A lone phenylalanine stands out among the glutamates and small aliphatic residues of a mostly helical site on our target, a putative bacterial pterin-4-alpha-carbinolamine dehydratase. The binder is an antibody Fv.

Target sequence: MAKLTDEELEVFLTNTEGWASQGDAIVKDFPFPGFRAAIAFVNRVADRAEEARHHPDIEIRYNHVRISLSTHDAGGVTEKDVAGAAGIDEAADSEAGAAGPDGG

Starting design: VH: QVQLVQSGAEVKKPGSSVKVSCKASGGTLSNLRFHWVRQAPGQGLEWMGGIDPESGTTDYNQRFKGRVTITADESTSTAYMELSSLRSEDTAVYYCAREDYAGWGYYYIKYWGQGTLVTVSS VL: DIVMTQTPLSLSVTPGQPASISCRSSQSFPSRKVNGNRHWYLQKPGQSPQLLIYFLFFRASGVPDRFSGSGSGTDFTLKISRVEAEDVGVYYCMQNVDSPVTFGQGTKLEIK

Predicted complex (target, then binder):
């Protein structure tokens, strides 16, 4: 799996909300009303990540969750991370309006 | 890698039905959806519907709902599209297509069959 | 149904010159529904469609780097930096955000 070129990464960042480049990764912060909502989100992310066999770094600070995506074997951001960003955004939106994810 | 081979051309009369097959080979691609897309002479591409061969779940373009039936046989890696009550405007090339997986629940249509010409004429 | 409108519908290009094809959707796609619901296909004369660009900008295997995709909001663009004779055919944009899947009308590319 090849790294995104700088141009490809720029197209992604221009077409997304809240994701930013940081080092060899893309990162986004997710706020929640409380700790239980944050943990529920993390669990939905974990379910999707296990199914995808691709795992983000997750930092939880009370009701804020920071997600970092990178493909270590490639030394940077790949199409897996772009798909991951989309899947994680959906996991955040699912909490706002519905029961957990349907899987696909 | 993945190949989709469709059944041969057919000539049909108005009011009859046609059933086109699409056999997938190469690679192990369970639970990837099959799609059916048609193209009338000189026209663009029109999606008819698709099926998840594992669950049997179908999704149809409402334009064709009631006339199109999509099925799959998982044991033979074959999808079928049957179009009933044929009309002259159903003369078209019928393509099957299949998804590939991009990760995180995202799929995209990647593989296409050779197409099957169905001619509806009196 | 989401209508995909391509511009231009026909394009005649001198070999070696750039080409650009635009596709506009009848409704916005949320950014997190991603690049990945917009794709480009090429149908060469007498052939089945083939995938060129998926998820807005990823090139399919074997597609030369002179092809690129970009877009934002309702607008989606395919660019060919230097058109070659093998590029002739009809280009289709497609969305798979909502059912039914819909294609643009096609853009026929010819060599002058």
């Amino acid at each position: 799996m090849a790294k995104l070129t700088d141009e490809e990464l720029e197209v992604f960042l221009t077409n997304t909300e809240g994701w930013a480049s940081q080092g060899d990764a893309i990162v986004k912060d997710f706020p929640f009303p409380g700790f239980r909502a944050a943990i529920a989100f993390v669990n939905r992310v974990a379910d999707r990540a296990e199914e995808a066999r691709h795992h983000p770094d997750i930092e939880i600070r009370y009701n804020h969750v920071r997600i970092s995506l990178s493909t270590h074997d490639a030394g940077g951001v790949t199409e897996k991370d772009v798909a991951g960003a989309a899947g994680i955004d959906e996991a955040a939106d699912s909490e706002a309006g519905a029961a957990g994810p349907d899987g696909g | 890698q993945v190949q989709l081979v469709q059944s041969g051309a057919e000539v049909k009369k108005p009011g009859s039905s046609v059933k086109v097959s699409c056999k997938a080979s190469g690679g192990t691609l369970s639970n990837l959806r099959f799609h059916w897309v048609r193209q009338a002479p000189g026209q663009g591409l029109e999606w008819m519907g698709g099926i998840d061969p594992e669950s049997g779940t179908t999704d149809y373009n409402q334009r064709f709902k009631g006339r199109v039936t999509i099925t799959a046989d998982e044991s033979t890696s074959t999808a079928y599209m049957e179009l009933s009550s044929l009309r002259s405007e159903d003369t078209a090339v019928y393509y099957c297509a299949r998804e590939d997986y991009a990760g995180w629940g995202y799929y995209y249509i990647k593989y296409w069959g050779q197409g099957t010409l169905v001619t509806v004429s009196s | 149904d989401i209508v995909m409108t391509q511009t231009p519908l026909s394009l005649s290009v001198t070999p070696g010159q750039p080409a650009s094809i635009s596709c506009r959707s009848s409704q916005s796609f949320p950014s997190r529904k991603v690049n990945g619901n917009r794709h480009w296909y090429l149908q060469k004369p007498g052939q089945s469609p083939q995938l060129l660009i998926y998820f807005l900008f990823f090139r399919a295997s074997g597609v030369p780097d002179r092809f690129s995709g970009s877009g934002s909001g309702t607008d989606f663009t395919l660019k060919i930096s230097r058109v070659e004779a093998e590029d002739v055919g009809v280009y289709y944009c497609m969305q798979n955000v909502d059912s039914p899947v819909t294609f643009g009308q096609g853009t026929k590319l010819e060599i002058k």

All structures and effects here come from computation, and none from experiment. Numbering runs sequentially along each chain, without an antibody numbering scheme. Each step makes one mutation in the incumbent, the best design so far, and is judged against it.

We begin in CDR-L2 with light-chain Phe57→Lys, and predicted binding is weaker. The phenylalanine rests on target Val11 and Phe12, whereas the lysine variant cannot be placed reliably. A charge is probably ill suited to this hydrophobic patch.

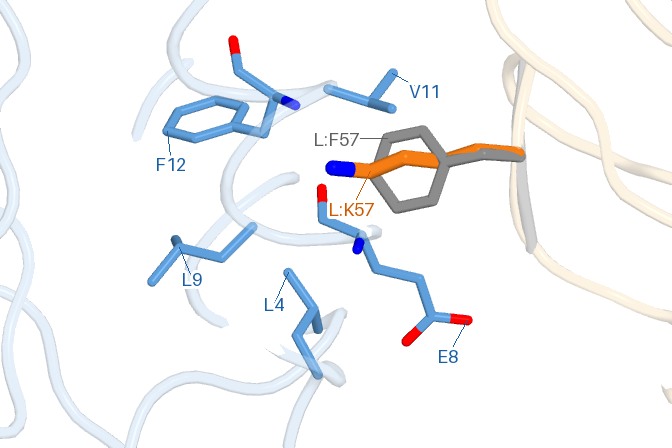
Light-chain Phe57→Lys laid onto the earlier pose, with the old side chain gray, the new one orange, and target residues including Val11 and Phe12 blue. These views use one predicted model apiece and draw its polar contacts as dashes; the discussion ignores those that don't recur across predictions.

Light-chain Phe57→Arg also weakens predicted binding. Again a charged group replaces the ring that meets target Val11 and Phe12, and again the modelled complex is too uncertain to interpret.

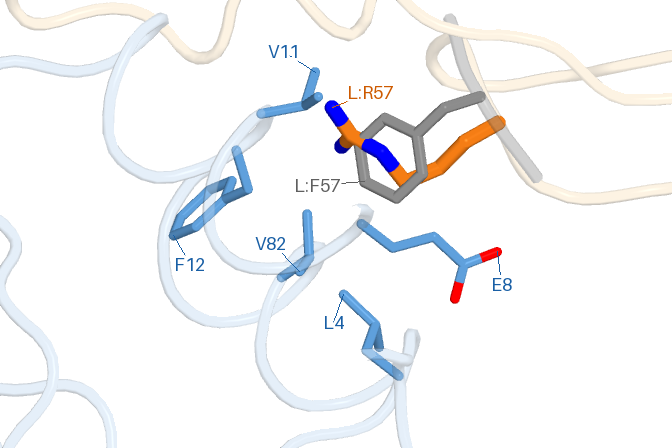
Light-chain Phe57→Arg with target Glu8, Val11, Phe12 and Val82.

In CDR-H3, heavy-chain Trp104→Ile gives weaker predicted binding. The tryptophan lies in a pocket between target Arg48, Ala49 and Ala52 on one helix, His54 and Pro56 in a loop, and Ala83, Gly84 and Ile88 on another helix. Isoleucine yields no trustworthy pose, plausibly because it is too small to span them.

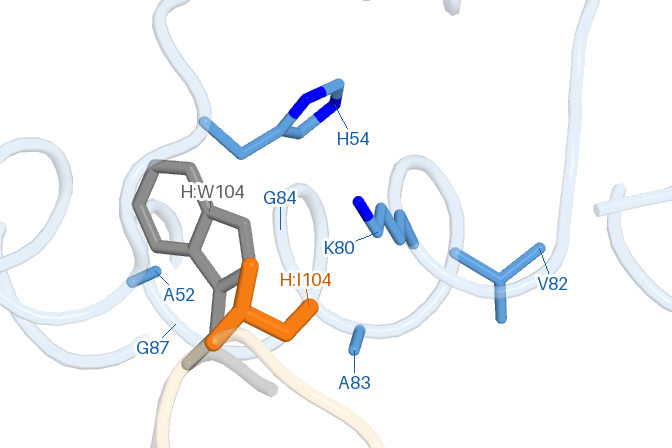
Heavy-chain Trp104→Ile laid onto the earlier pose, with target Ala52, His54, Ala83 and Gly84.

With light-chain Phe58→Leu, in CDR-L2, predicted binding is much stronger, and the variant becomes the incumbent. Both side chains touch target Leu4 and Glu79, but leucine exchanges Val82 for Glu8. Elsewhere, heavy-chain Tyr101 gains a hydrogen bond to target Glu51, heavy-chain Ala102 meets target Glu79, and light-chain Arg32 meets target Glu90. Heavy-chain Tyr106 gives up its hydrogen bonds to the target backbone at Ala86 and Gly87, along with its packing on Gly87. The smaller side chain may let the whole Fv settle differently.

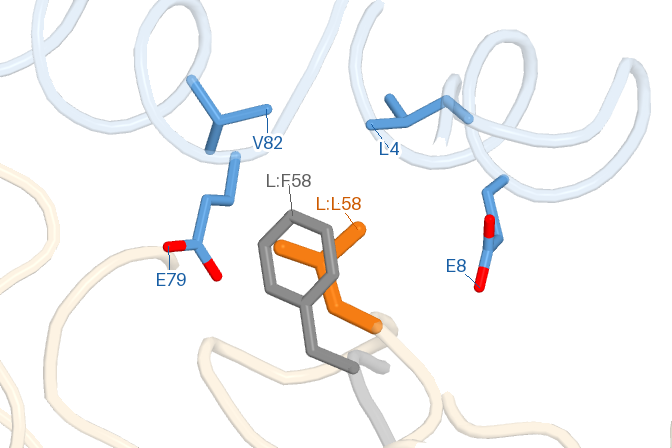
Light-chain Phe58→Leu with target Leu4, Glu8, Glu79 and Val82.

The framework mutation light-chain Tyr54→Asn makes predicted binding weaker. Tyrosine both hydrogen-bonds to target Glu79 and lies against it, while asparagine keeps only the bond, which suggests that the ring contributes. Salt bridges shift too: light-chain Arg59 gains one to target Glu8, and light-chain Arg32 loses one to target Asp93.

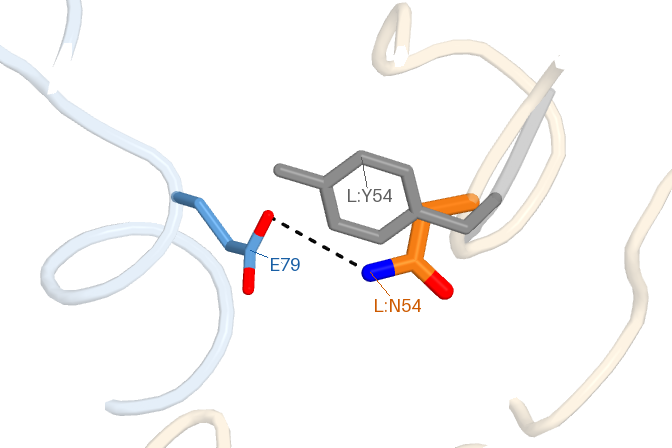
Light-chain Tyr54→Asn with target Glu79.

Heavy-chain Trp104→Gln leaves predicted binding much weaker. In the incumbent the tryptophan fills its pocket and also reaches target Gly87; with glutamine, no dependable arrangement emerges. Since neither a smaller hydrophobic residue nor a polar one substitutes, the broad indole ring is probably what the pocket rewards.

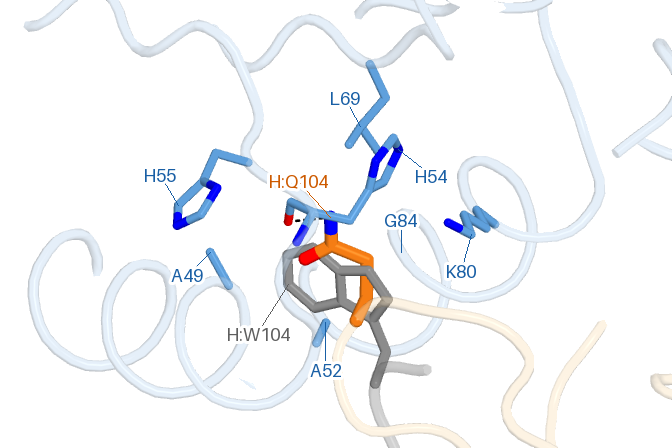
Heavy-chain Trp104→Gln with target Ala49, Ala52, His54 and Gly84.

After light-chain Phe57→His, predicted binding is much weaker. Histidine stays on target Val11 and Phe12 but drops the contacts that phenylalanine now makes with Glu8 and Val82. A new salt bridge from light-chain Arg59 to target Glu8 does not compensate. As with lysine and arginine, polarity on this patch is the likely cost.

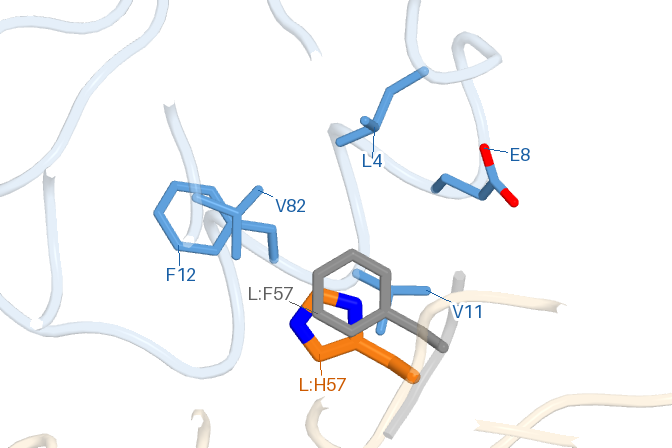
Light-chain Phe57→His with target Glu8, Val11, Phe12 and Val82.

In CDR-L1, light-chain Asn35→Tyr strengthens predicted binding and is carried forward. Asparagine offers a hydrogen bond to the backbone of target Asn15. Tyrosine instead lies across target Phe12, Thr16, Val82 and Ala86, and hydrogen-bonds to the Ala86 backbone. A ring with a polar tip seems well matched to this seam between helices, where it can cover nonpolar surface and still reach the main chain. Light-chain Arg59 also gains the salt bridge to target Glu8.

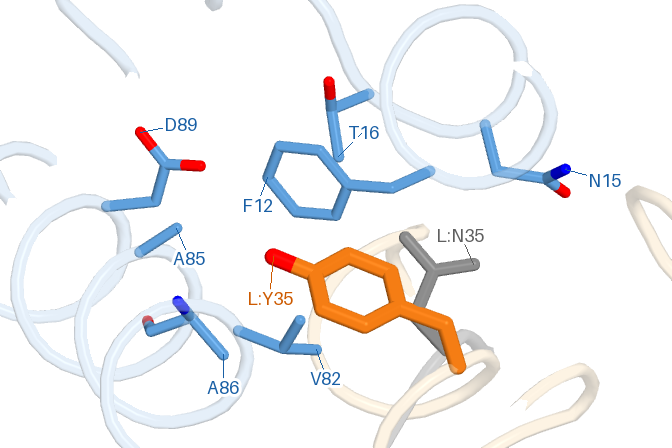
Light-chain Asn35→Tyr with target Phe12, Asn15, Thr16, Val82 and Ala86.

Heavy-chain Tyr106→Phe removes a hydroxyl from CDR-H3, and predicted binding weakens. Either ring sits on target Ala83 and Ala86, so the local contacts do not explain the result. The cost may be indirect: although light-chain Phe55 gains target Ala83, target Glu79 loses its packing with heavy-chain Ala102 and its hydrogen bond with heavy-chain Tyr108, and light-chain Leu58 leaves target Glu8.

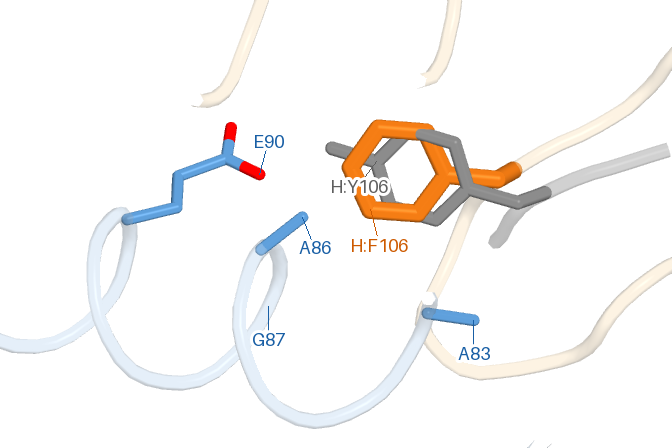
Heavy-chain Tyr106→Phe with target Ala83, Ala86, Gly87 and Glu90.

Light-chain Phe57→Ala gives stronger predicted binding and a new incumbent. Of target Glu8, Val11, Phe12 and Val82, all touched by the ring, alanine retains only Val11. Meanwhile heavy-chain Tyr108 settles against target Glu79 and light-chain Tyr35 against target Asn15, while light-chain Leu58 loses target Glu8. Perhaps the ring is dispensable once light-chain Tyr35 covers target Phe12 and Val82. Note that alanine, unlike the earlier replacements, adds no polarity, though it is also tested in a different background.

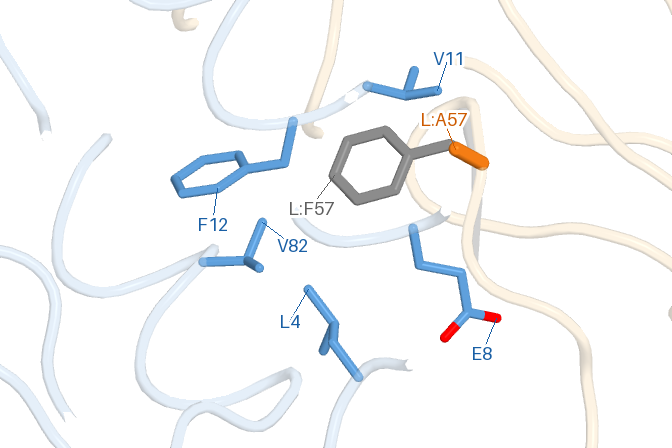
Light-chain Phe57→Ala with target Glu8, Val11, Phe12 and Val82.

With light-chain Arg32→Phe, in CDR-L1, predicted binding is about the same, so the incumbent keeps arginine. Arginine lies along target Ala86, Asp89 and Glu90 and forms salt bridges with Glu90 and Asp93. Phenylalanine touches the same residues without pairing charges. New hydrogen bonds, from heavy-chain Tyr106 to target Glu90 and from light-chain Tyr35 to target Asp89, may help balance the exchange.

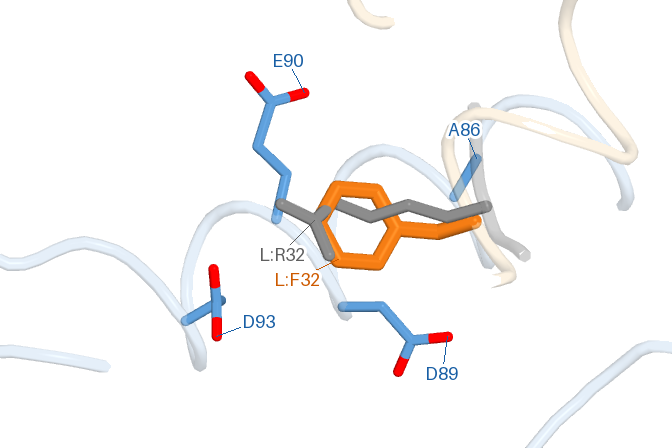
Light-chain Arg32→Phe with target Ala86, Asp89, Glu90 and Asp93.

The next step, light-chain Tyr35→Arg, makes predicted binding much weaker. All of the tyrosine's packing between the helices disappears, leaving a backbone hydrogen bond with target Glu90. CDR-H3 loses contacts as well, including the bond from heavy-chain Tyr108 to target Glu79. Taken with the asparagine result, this suggests that the seam prefers an aromatic ring to a polar or charged chain.

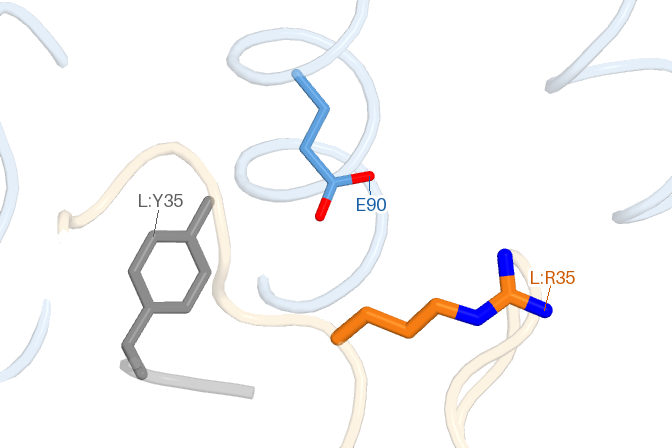
Light-chain Tyr35→Arg with target Glu90, the old binder laid onto the new pose.

Light-chain Leu58→Ile leaves predicted binding essentially unchanged, and leucine stays. Both isomers contact target Leu4 and Glu79. Heavy-chain Trp104 slips off target His54, and light-chain Leu56 off target Asn15, at no evident cost. Moderate size seems to count for more here than branching.

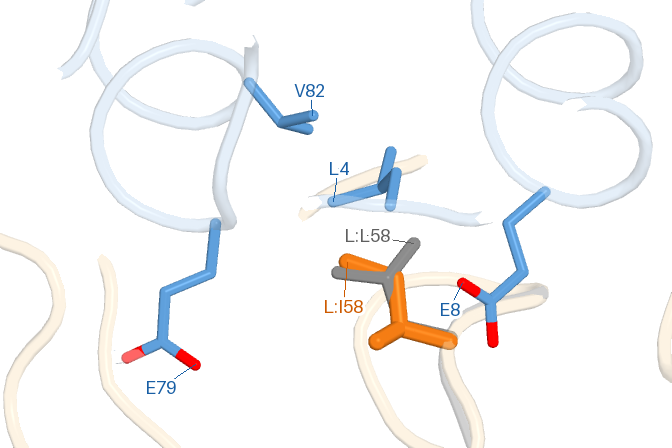
Light-chain Leu58→Ile with target Leu4, Glu8, Glu79 and Val82.

Back in CDR-H3, heavy-chain Gly105→His weakens predicted binding. Both residues only graze target Glu51, so direct contacts offer little explanation. Light-chain Arg32 loses its salt bridge to target Glu90, but the cause may instead lie in loop shape, since glycine permits backbone angles that other residues resist.

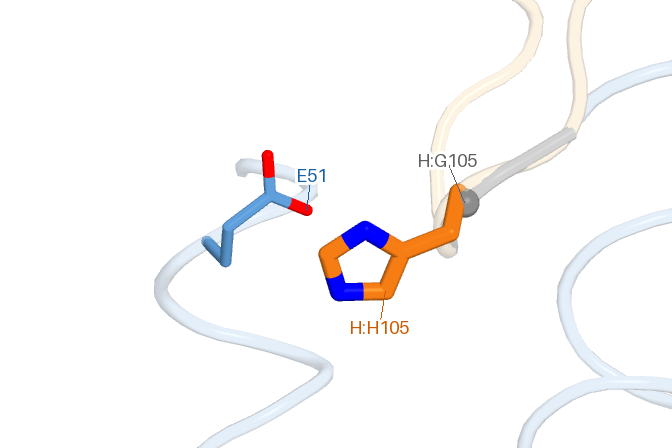
Heavy-chain Gly105→His with target Glu51.

For light-chain Phe55→Tyr, in CDR-L2, predicted binding is much weaker. Phenylalanine merely brushes target Glu79 and Val82, and tyrosine adds only a faint contact with Ala83. Heavy-chain Tyr101 and Tyr108 lose their packing on target Glu51 and Glu79, respectively. The hydroxyl may disturb CDR-H3, though the contacts hardly account for so large an effect.

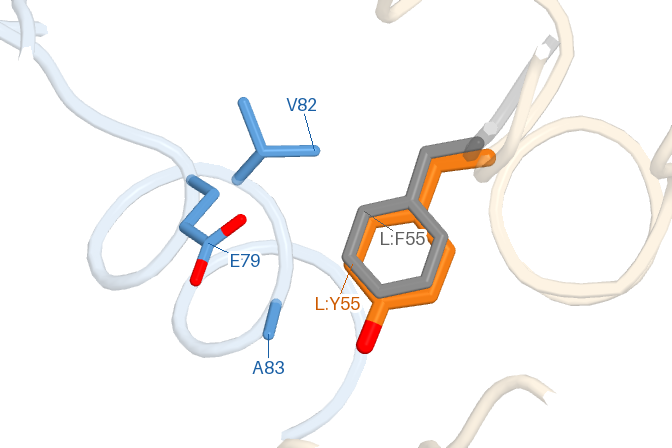
Light-chain Phe55→Tyr with target Glu79, Val82 and Ala83.

Heavy-chain Gly103→Leu, in CDR-H3, results in weaker predicted binding. Glycine skims target Ala52 and Ala83, whereas leucine presses on Ala52 and Lys80. However, heavy-chain Tyr101 loses both its bond and its packing with target Glu51, and heavy-chain Ala102 leaves target Glu79. The added bulk apparently gains contact at its neighbors' expense.

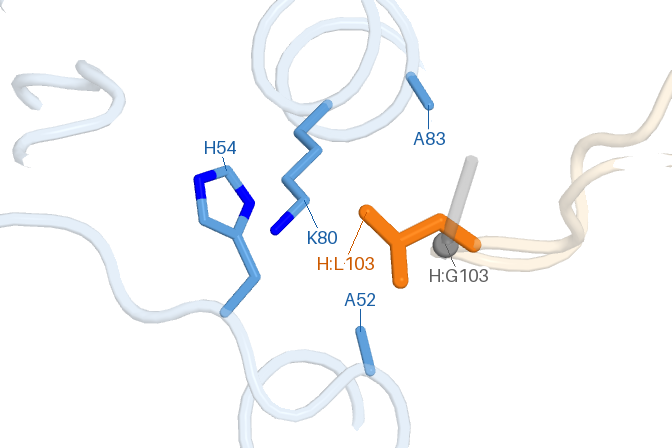
Heavy-chain Gly103→Leu with target Ala52, His54, Lys80 and Ala83.

Light-chain Phe55→Arg greatly weakens predicted binding. Arginine trades the ring's glancing contacts for packing on target Ala83, which heavy-chain Tyr106 now loses. Heavy-chain Ala102 and Trp104 also part from target Glu79 and His54, respectively. As with tyrosine, a longer, more polar side chain here seems to unsettle CDR-H3.

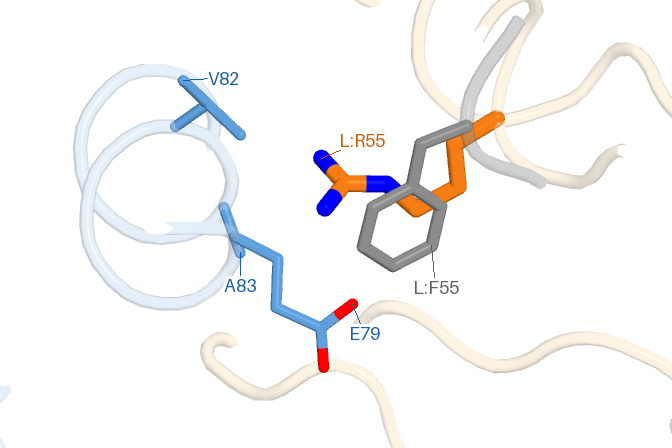
Light-chain Phe55→Arg with target Glu79, Val82 and Ala83.

The best design overall carries light-chain Asn35→Tyr, Phe57→Ala and Phe58→Leu. Its predicted binding is much stronger than that of the start, and its interface is modelled with confidence.

Final design: VH: QVQLVQSGAEVKKPGSSVKVSCKASGGTLSNLRFHWVRQAPGQGLEWMGGIDPESGTTDYNQRFKGRVTITADESTSTAYMELSSLRSEDTAVYYCAREDYAGWGYYYIKYWGQGTLVTVSS VL: DIVMTQTPLSLSVTPGQPASISCRSSQSFPSRKVYGNRHWYLQKPGQSPQLLIYFLALRASGVPDRFSGSGSGTDFTLKISRVEAEDVGVYYCMQNVDSPVTFGQGTKLEIK

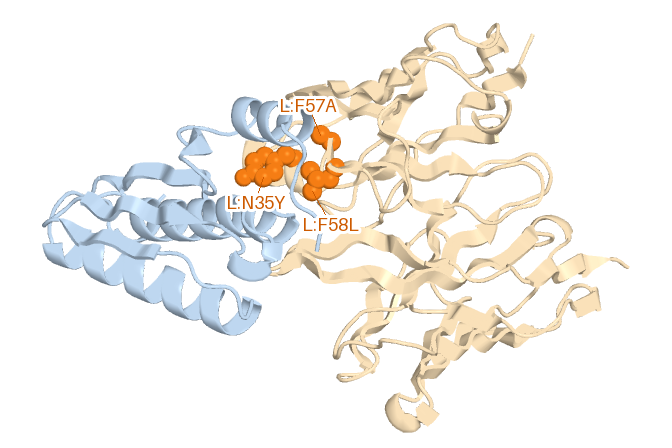
The final complex, with the target pale blue, the binder pale orange, and side chains that differ from the start as orange spheres.

What does this target want from a binder? The predictions favor two aromatic anchors: heavy-chain Trp104 in the pocket around target Ala52 and Gly84, and light-chain Tyr35 across target Phe12, Val82 and Ala86. Around them they favor keeping tyrosine at heavy-chain 106 and light-chain 54, while heavy-chain Tyr101 and Tyr108, never mutated here, supply hydrogen bonds to target Glu51 and Glu79. CDR-L2 does best with modest nonpolar side chains: alanine at light-chain 57, at least with light-chain Tyr35 present, and leucine or isoleucine at light-chain 58. Light-chain 32 accepts either arginine or phenylalanine against the acidic edge of the site.

The predictions argue against replacing either anchor, putting polar or charged groups at light-chain 55 or 57, and adding bulk at heavy-chain Gly103 or Gly105. Although the site is rich in acidic residues, every lysine or arginine introduced here weakens predicted binding, so match each side chain to the patch it actually faces.